Side-chain swaps in a minibinder for a Kiloniella protein

The target is an EfeO-type cupredoxin-like domain-containing protein from Kiloniella.

Target sequence: MNLVGATGVLVASTRISTGVFVGGSTLAGLSSLTNAADNSREHTVEIRNLVFVPDVIEVCPGDKIRWINRDISPHTATALDGRWDTEELTLNQRRTLIVTKDMAGEYYCLFHPHMRGEIRLREKA

Starting binder: QPMTEEEFGREMYRLHREVQRKYRDNSAVRKVAIRELIKLALSPDREAALREARALIAELERDPEGFVRRMREKNAAEEAAQ

Co-folded model of the target and the binder:
């Protein structure tokens, strides 16, 4: 019954977010978080002054792209071929999409079609 | 009552989403329809553009193949005139 040793080994990935807590069940929840953050990267695209920033990103399938609207005007990021869409984002709203191979290509804002962005897939060995 | 920019954008957004969902499995129709809706979203005459967008969607629902053919002919004629 040496629970202390086991706890010490697993604690490195623990973050207590429920406040009261101090418990072994937190490790199960953190295992889920650890899995989600393992090799995936998260890329942020800000939308401000009617521009996607950055307007071109290189990503791998399985990565995440988070769009955040910093304009008062509503925006979307919508694929030119209609395959994907963030839905409407009002000021400071954000939407995260998981990159699939089908997402490569140009996208636009449906409210402001002059706004262009591009997702490029990066080769990975 | 004049349509605001936000009201126009929301209506055009809803029409885009309808086409994306209804014609998910018909990429030829979907691509042509979406590109026409994008052109209309850039139009300075919002009320006329929205009327035309709704008319195009109604035509599309009646005859999808005829719709695609007509839009391609229209676009070719516009390119020749430029």
């Amino acid at each position: 019954m040496n629970l202390v040793g086991a706890t010490g080994v697993l604690v490195a990935s623990t973050r207590i977010s429920t406040g009261v807590f101090v418990g072994g069940s937190t490790l199960a929840g953190l295992s889920s978080l650890t899995n989600a953050a393992d090799n995936s990267r998260e890329h942020t695209v800000e939308i401000r002054n009617l521009v996607f920033v950055p307007d071109v990103i290189e990503v791998c399938p399985g990565d995440k792209i988070r769009w955040i609207n910093r304009d008062i005007s509503p925006h979307t990021a919508t694929a030119l071929d209609g395959r994907w869409d963030t839905e409407e984002l009002t000021l400071n709203q954000r939407r995260t999409l998981i990159v699939t191979k089908d997402m490569a290509g140009e996208y636009y804002c449906l409210f402001h079609p002059h706004m262009r962005g591009e997702i490029r897939l990066r080769e990975k060995a | 009552q004049p349509m605001t920019e936000e009201e126009f954008g929301r209506e055009m957004y809803r029409l885009h989403r309808e086409v994306q969902r209804k014609y998910r499995d018909n990429s030829a129709v979907r691509k042509v329809a979406i590109r026409e809706l994008i052109k209309l979203a850039l139009s300075p005459d919002r009320e006329a553009a929205l009327r035309e967008a709704r008319a195009l969607i109604a035509e599309l629902e009646r005859d999808p193949e005829g719709f695609v053919r007509r839009m391609r002919e229209k676009n070719a004629a516009e390119e020749a005139a430029q």

None of these binders was made or assayed, so every structure and binding effect is a prediction.

Q: How does Y13R/R35M compare with the starting design?

A: It is a far poorer predicted binder, so the start remains the current lead. In binder helix 1, Tyr13 lies against target Thr76, Glu87, Leu110 and Phe111 and hydrogen-bonds to the Glu88 backbone, whereas binder Arg35 has no stable partner. The new design cannot be placed reliably. A charge beside the nonpolar Leu110 and Phe111 may be costly, though neither swap is isolated.

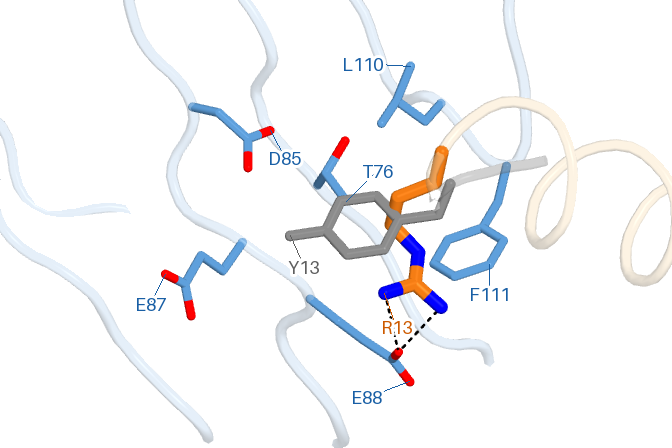
Y13R near target Thr76, Glu87, Leu110 and Phe111, with the old side chain gray, the new one orange and target residues blue. Each close-up shows one of several predicted models, with close polar atoms joined by dashes; the text counts only contacts that most of the models share.

Q: What does Y13A/L37Y do?

A: Predicted affinity increases, and this becomes the current lead. Binder Ala13 keeps only the contacts with target Leu110 and Phe111. In helix 2, where Leu37 had no lasting contact, Tyr37 meets target Tyr108 and Leu110 and hydrogen-bonds to the Leu110 backbone. Its ring and hydroxyl plausibly make up for the lost tyrosine, but either swap could contribute.

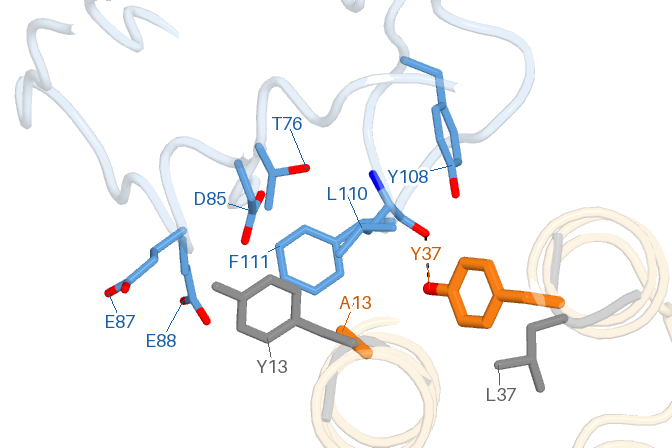
Y13A/L37Y with target Glu87, Tyr108, Leu110 and Phe111.

Q: How does the current lead respond to Y37Q/I57L?

A: The predicted effect is strongly negative, and both swaps are dropped. No dependable binding position emerges. Binder Ile57, in helix 3, has no regular target contact, so losing the Tyr37 ring against target Tyr108 and Leu110 is the likelier cause.

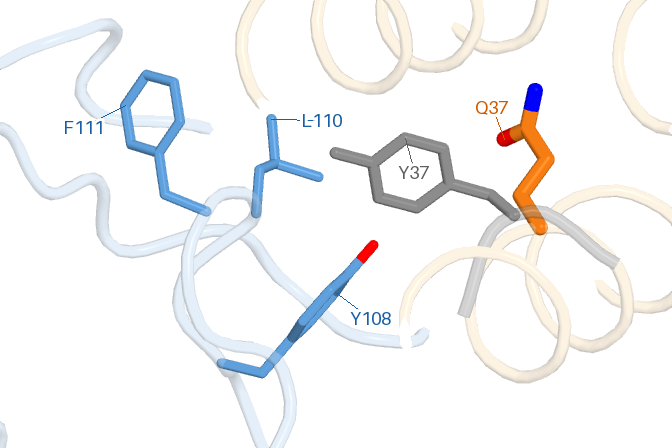
Y37Q with target Tyr108, Leu110 and Phe111.

Q: What follows from R10G, in helix 1?

A: This swap is predicted to be very damaging and is discarded. Binder Arg10 forms a salt bridge with target Glu88 and leans on Phe111. Glycine can do neither and may also loosen the helix, which could explain why the design's placement becomes uncertain.

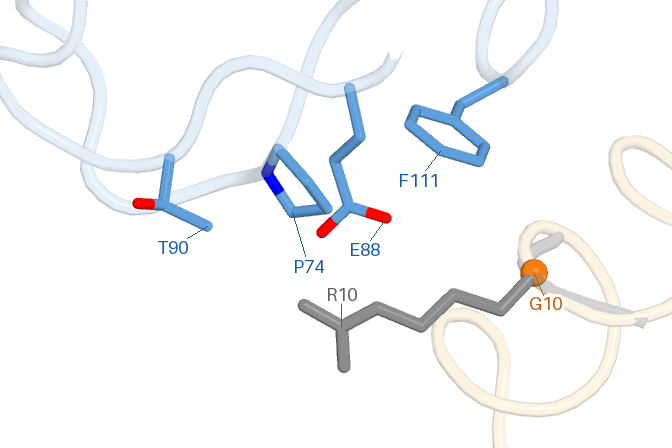
R10G laid onto the earlier design's pose, with target Pro74, Glu88, Thr90 and Phe111.

Q: And Q20L, farther along that helix?

A: The design is superior by the score and becomes the current lead. Binder Leu20, like glutamine, only grazes target Gly82, while binder Arg30 loses its hydrogen bond to the target Asp81 backbone. These contacts do not explain the gain.

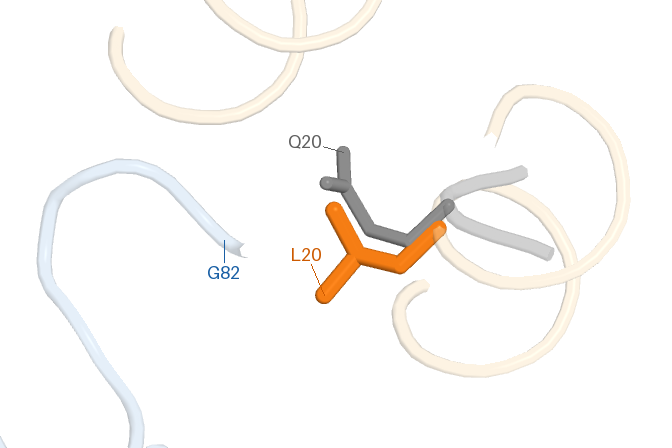
Q20L beside target Gly82.

Q: What happens with L20S?

A: Predicted affinity increases again, so serine is carried forward. Binder Ser20 also just brushes target Gly82. Elsewhere, binder Arg30 regains its backbone bond, and binder His16 replaces Arg17 against target Leu110. Any benefit therefore seems indirect.

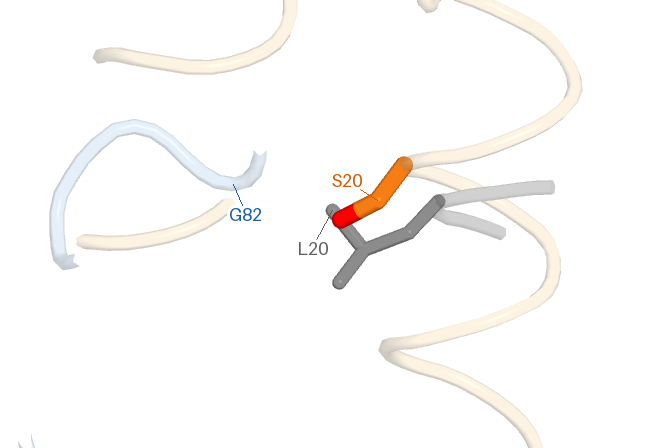
L20S beside target Gly82.

Q: How does G9R/A33M fare?

A: It is far inferior by the score and is set aside. Binder Gly9 skims target Phe111, while binder Ala33 has no consistent contact. Arginine may be too bulky at position 9, but with two swaps and no trustworthy model of the complex, that is tentative.

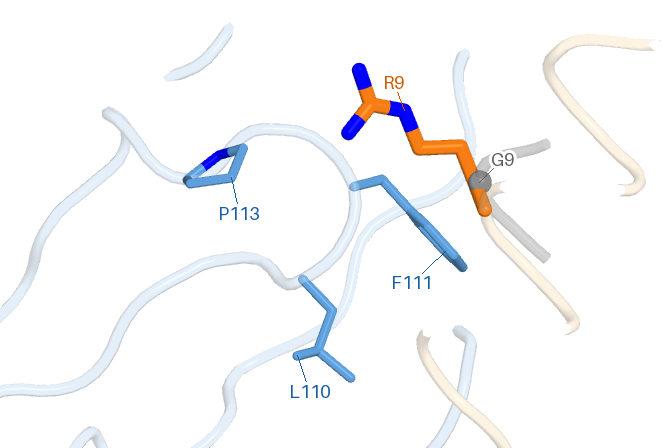
G9R with target Leu110, Phe111 and Pro113.

Q: What is the effect of R10M/R30A?

A: Predicted affinity decreases sharply, and the current lead stands. The design finds no convincing position on the target. Binder Met10 cannot keep the salt bridge to target Glu88, and Ala30 has no side-chain donor for the target Asp81 backbone. Either loss could matter, and the first fits the R10G result.

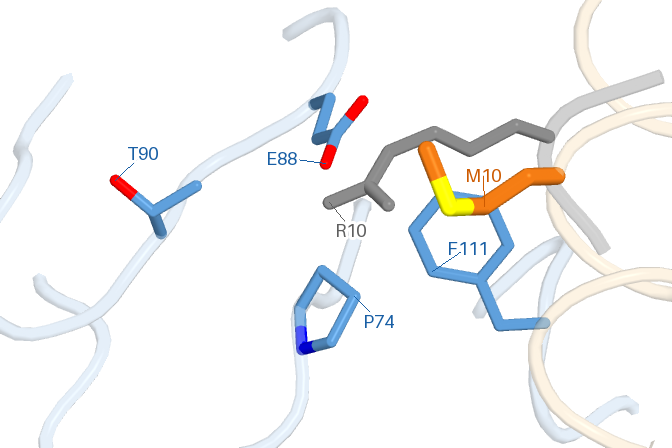
R10M with target Pro74, Glu88, Thr90 and Phe111.

Q: What about S20L/I34T/A41M?

A: This is a better predicted binder, and all three swaps enter the current lead. Binder Leu20 now rests on target Gly82. In helix 2, Thr34 trades isoleucine's contact with target Asp81 for Leu80 and Tyr108. Binder Met41 covers target Phe111 and Pro113, where alanine scarcely reached Pro113. The added nonpolar packing may outweigh losses such as binder Leu42 leaving Pro113, but no single swap can take the credit.

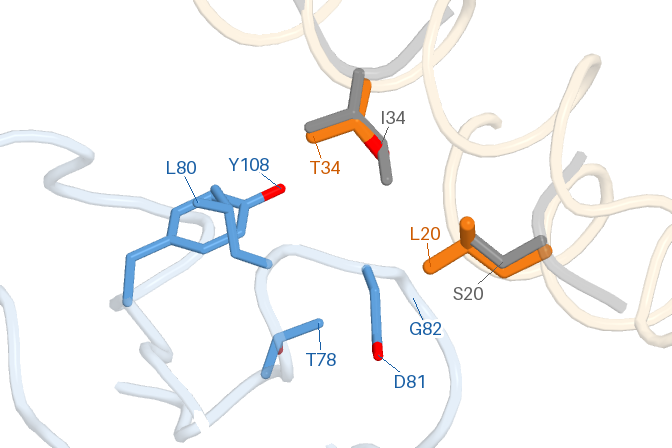
I34T and S20L with target Leu80, Asp81, Gly82 and Tyr108.

Q: Where does G9R/A55E/E65D rank?

A: It is far inferior by the score and is not kept. Binder Arg9 hydrogen-bonds to the target Phe111 backbone and touches His112. However, binder Arg10 loses Phe111, and binder Ala13 and Arg17 lose target Leu110. Positions 55 and 65, in helices 3 and 4, stay out of contact, so suspicion falls on Arg9.

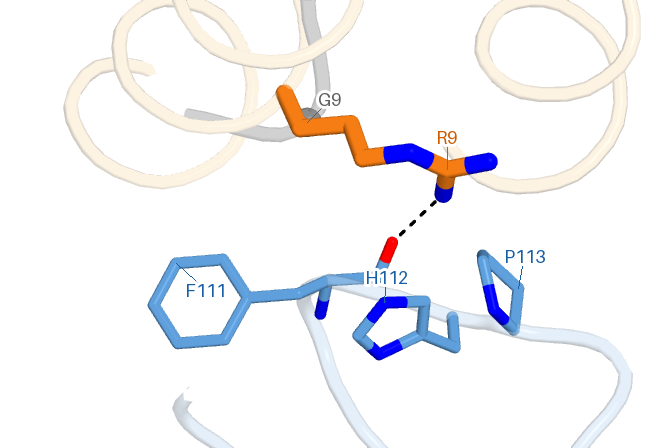
G9R with target Phe111, His112 and Pro113.

Q: What does G9R/L60A give?

A: A much poorer predicted binder results, leaving the current lead in place. Binder Arg9 makes the same contacts, and Arg10 again comes off target Phe111. Binder position 60 engages the target in neither design, though alanine could weaken the fold.

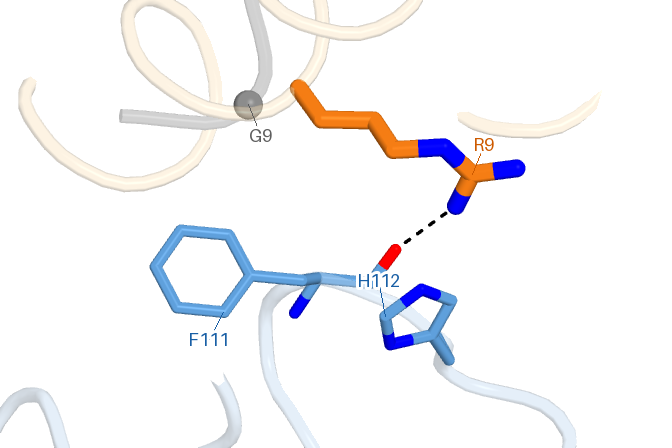
G9R with target Phe111 and His112.

Q: How does G9R/K31E/L60A compare with the current lead?

A: Predicted affinity decreases, so these swaps are dropped. Binder Arg9 lies on target Phe111 and bonds to its backbone, while binder Arg10 and Arg17 lose Phe111 and Leu110, respectively. Binder position 31 has no stable partner before or after, so the contacts do not say what K31E contributes.

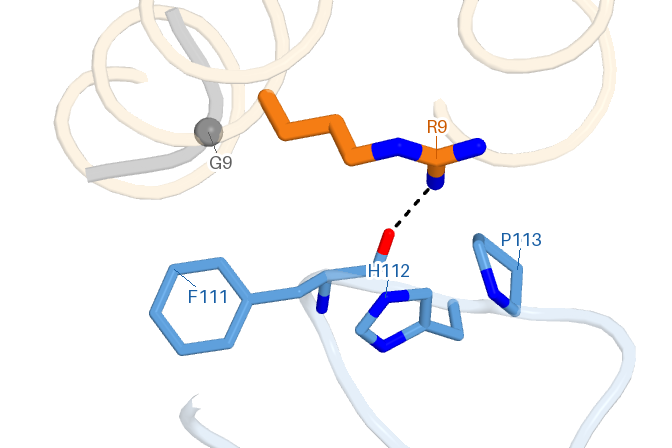
G9R beside target Phe111, His112 and Pro113.

Q: What comes of G9R/H16Q/Y37Q?

A: The predicted effect is strongly negative, and nothing is retained. Binder Gln16 and Gln37 both hydrogen-bond to target Tyr108, and Gln37 preserves the bond to the Leu110 backbone. Yet the Tyr37 ring is gone, and with Arg9 present, binder Arg10 again loses target Phe111. Extra hydrogen bonds apparently do not compensate for lost packing.

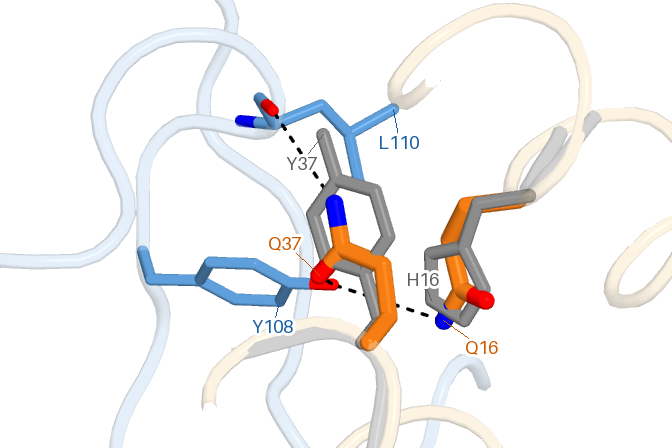
Y37Q and H16Q with target Tyr108 and Leu110, the old binder laid onto the new pose.

Q: What does G9R do alone?

A: It is predicted to be very damaging, so glycine stays. Binder Arg9 bonds to the target Phe111 backbone and presses on Phe111 and His112, while binder Arg10 loses its Phe111 contact. Here the swap is isolated, and a reasonable inference is that the long side chain displaces a more useful neighbor.

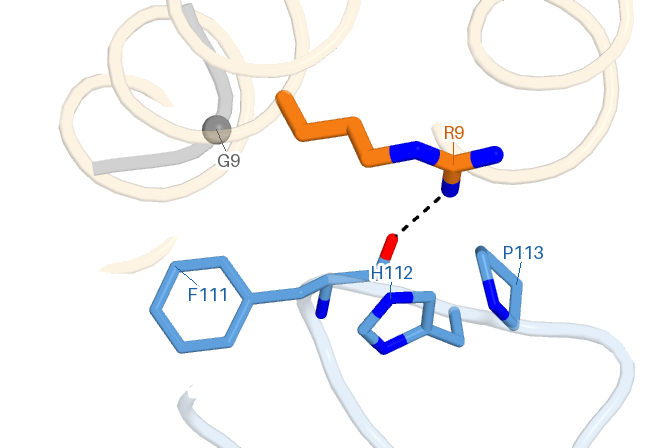
G9R near target Phe111, His112 and Pro113.

Q: How does H16M, in helix 1, turn out?

A: The swap is predicted to be tolerated, with essentially no change, and the current lead keeps histidine. Either side chain only skirts target Tyr108 and Leu110, so methionine seems to find little extra surface to bury.

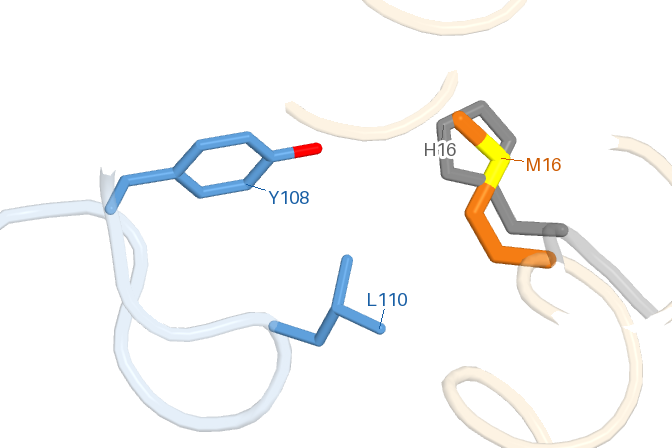
H16M with target Tyr108 and Leu110.

Q: And R62K, in helix 3?

A: Predicted affinity decreases steeply, so arginine stays. Neither residue holds a contact with the target. Even so, binder Tyr37 loses its packing on target Tyr108 and its bond to the Leu110 backbone, and binder Arg17 leaves Leu110, while binder His16 engages both target residues. An indirect shift may be responsible, but the contacts do not show how lysine would cause it.

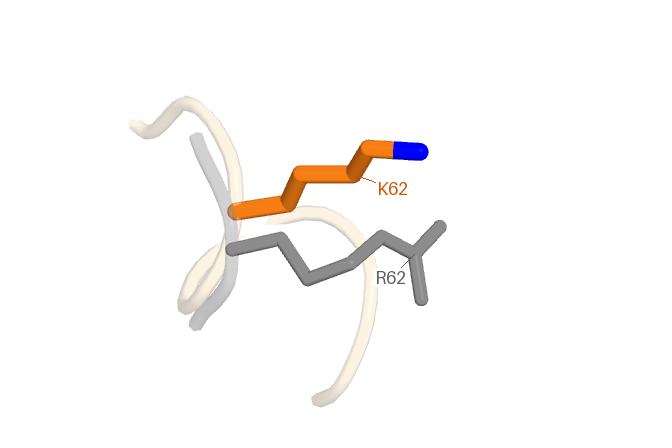
R62K, with no target residue close enough to draw.

The best design overall carries Y13A/Q20L/I34T/L37Y/A41M. It is a far better predicted binder than the start, with a confidently modelled interface.

Final sequence: QPMTEEEFGREMARLHREVLRKYRDNSAVRKVATREYIKLMLSPDREAALREARALIAELERDPEGFVRRMREKNAAEEAAQ

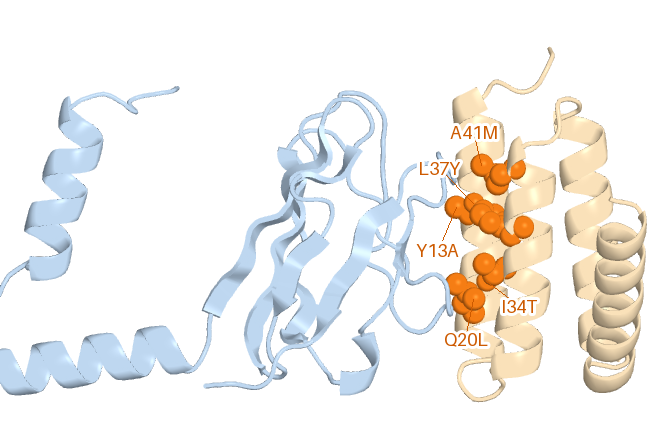
The final complex, with the target pale blue, the binder pale orange and side chains that differ from the start as orange spheres.

The predictions favor a binder that covers target Tyr108, Leu110, Phe111 and Pro113 and pairs positive charges with the nearby acids. In helix 1, that means Arg10 for target Glu88, Arg17 for target Asp85, and small residues at 9 and 13, with Ala13 favored alongside Tyr37. Position 20 accepts leucine or serine. In helix 2, Tyr37 supplies a ring and a hydrogen bond, Thr34, Ile38, Met41 and Leu42 add packing, and Arg30 reaches the target Asp81 backbone. The predictions disfavor designs that put arginine at binder position 9 or 13, remove Arg10 or the Tyr37 ring, or make the seemingly mild swap R62K.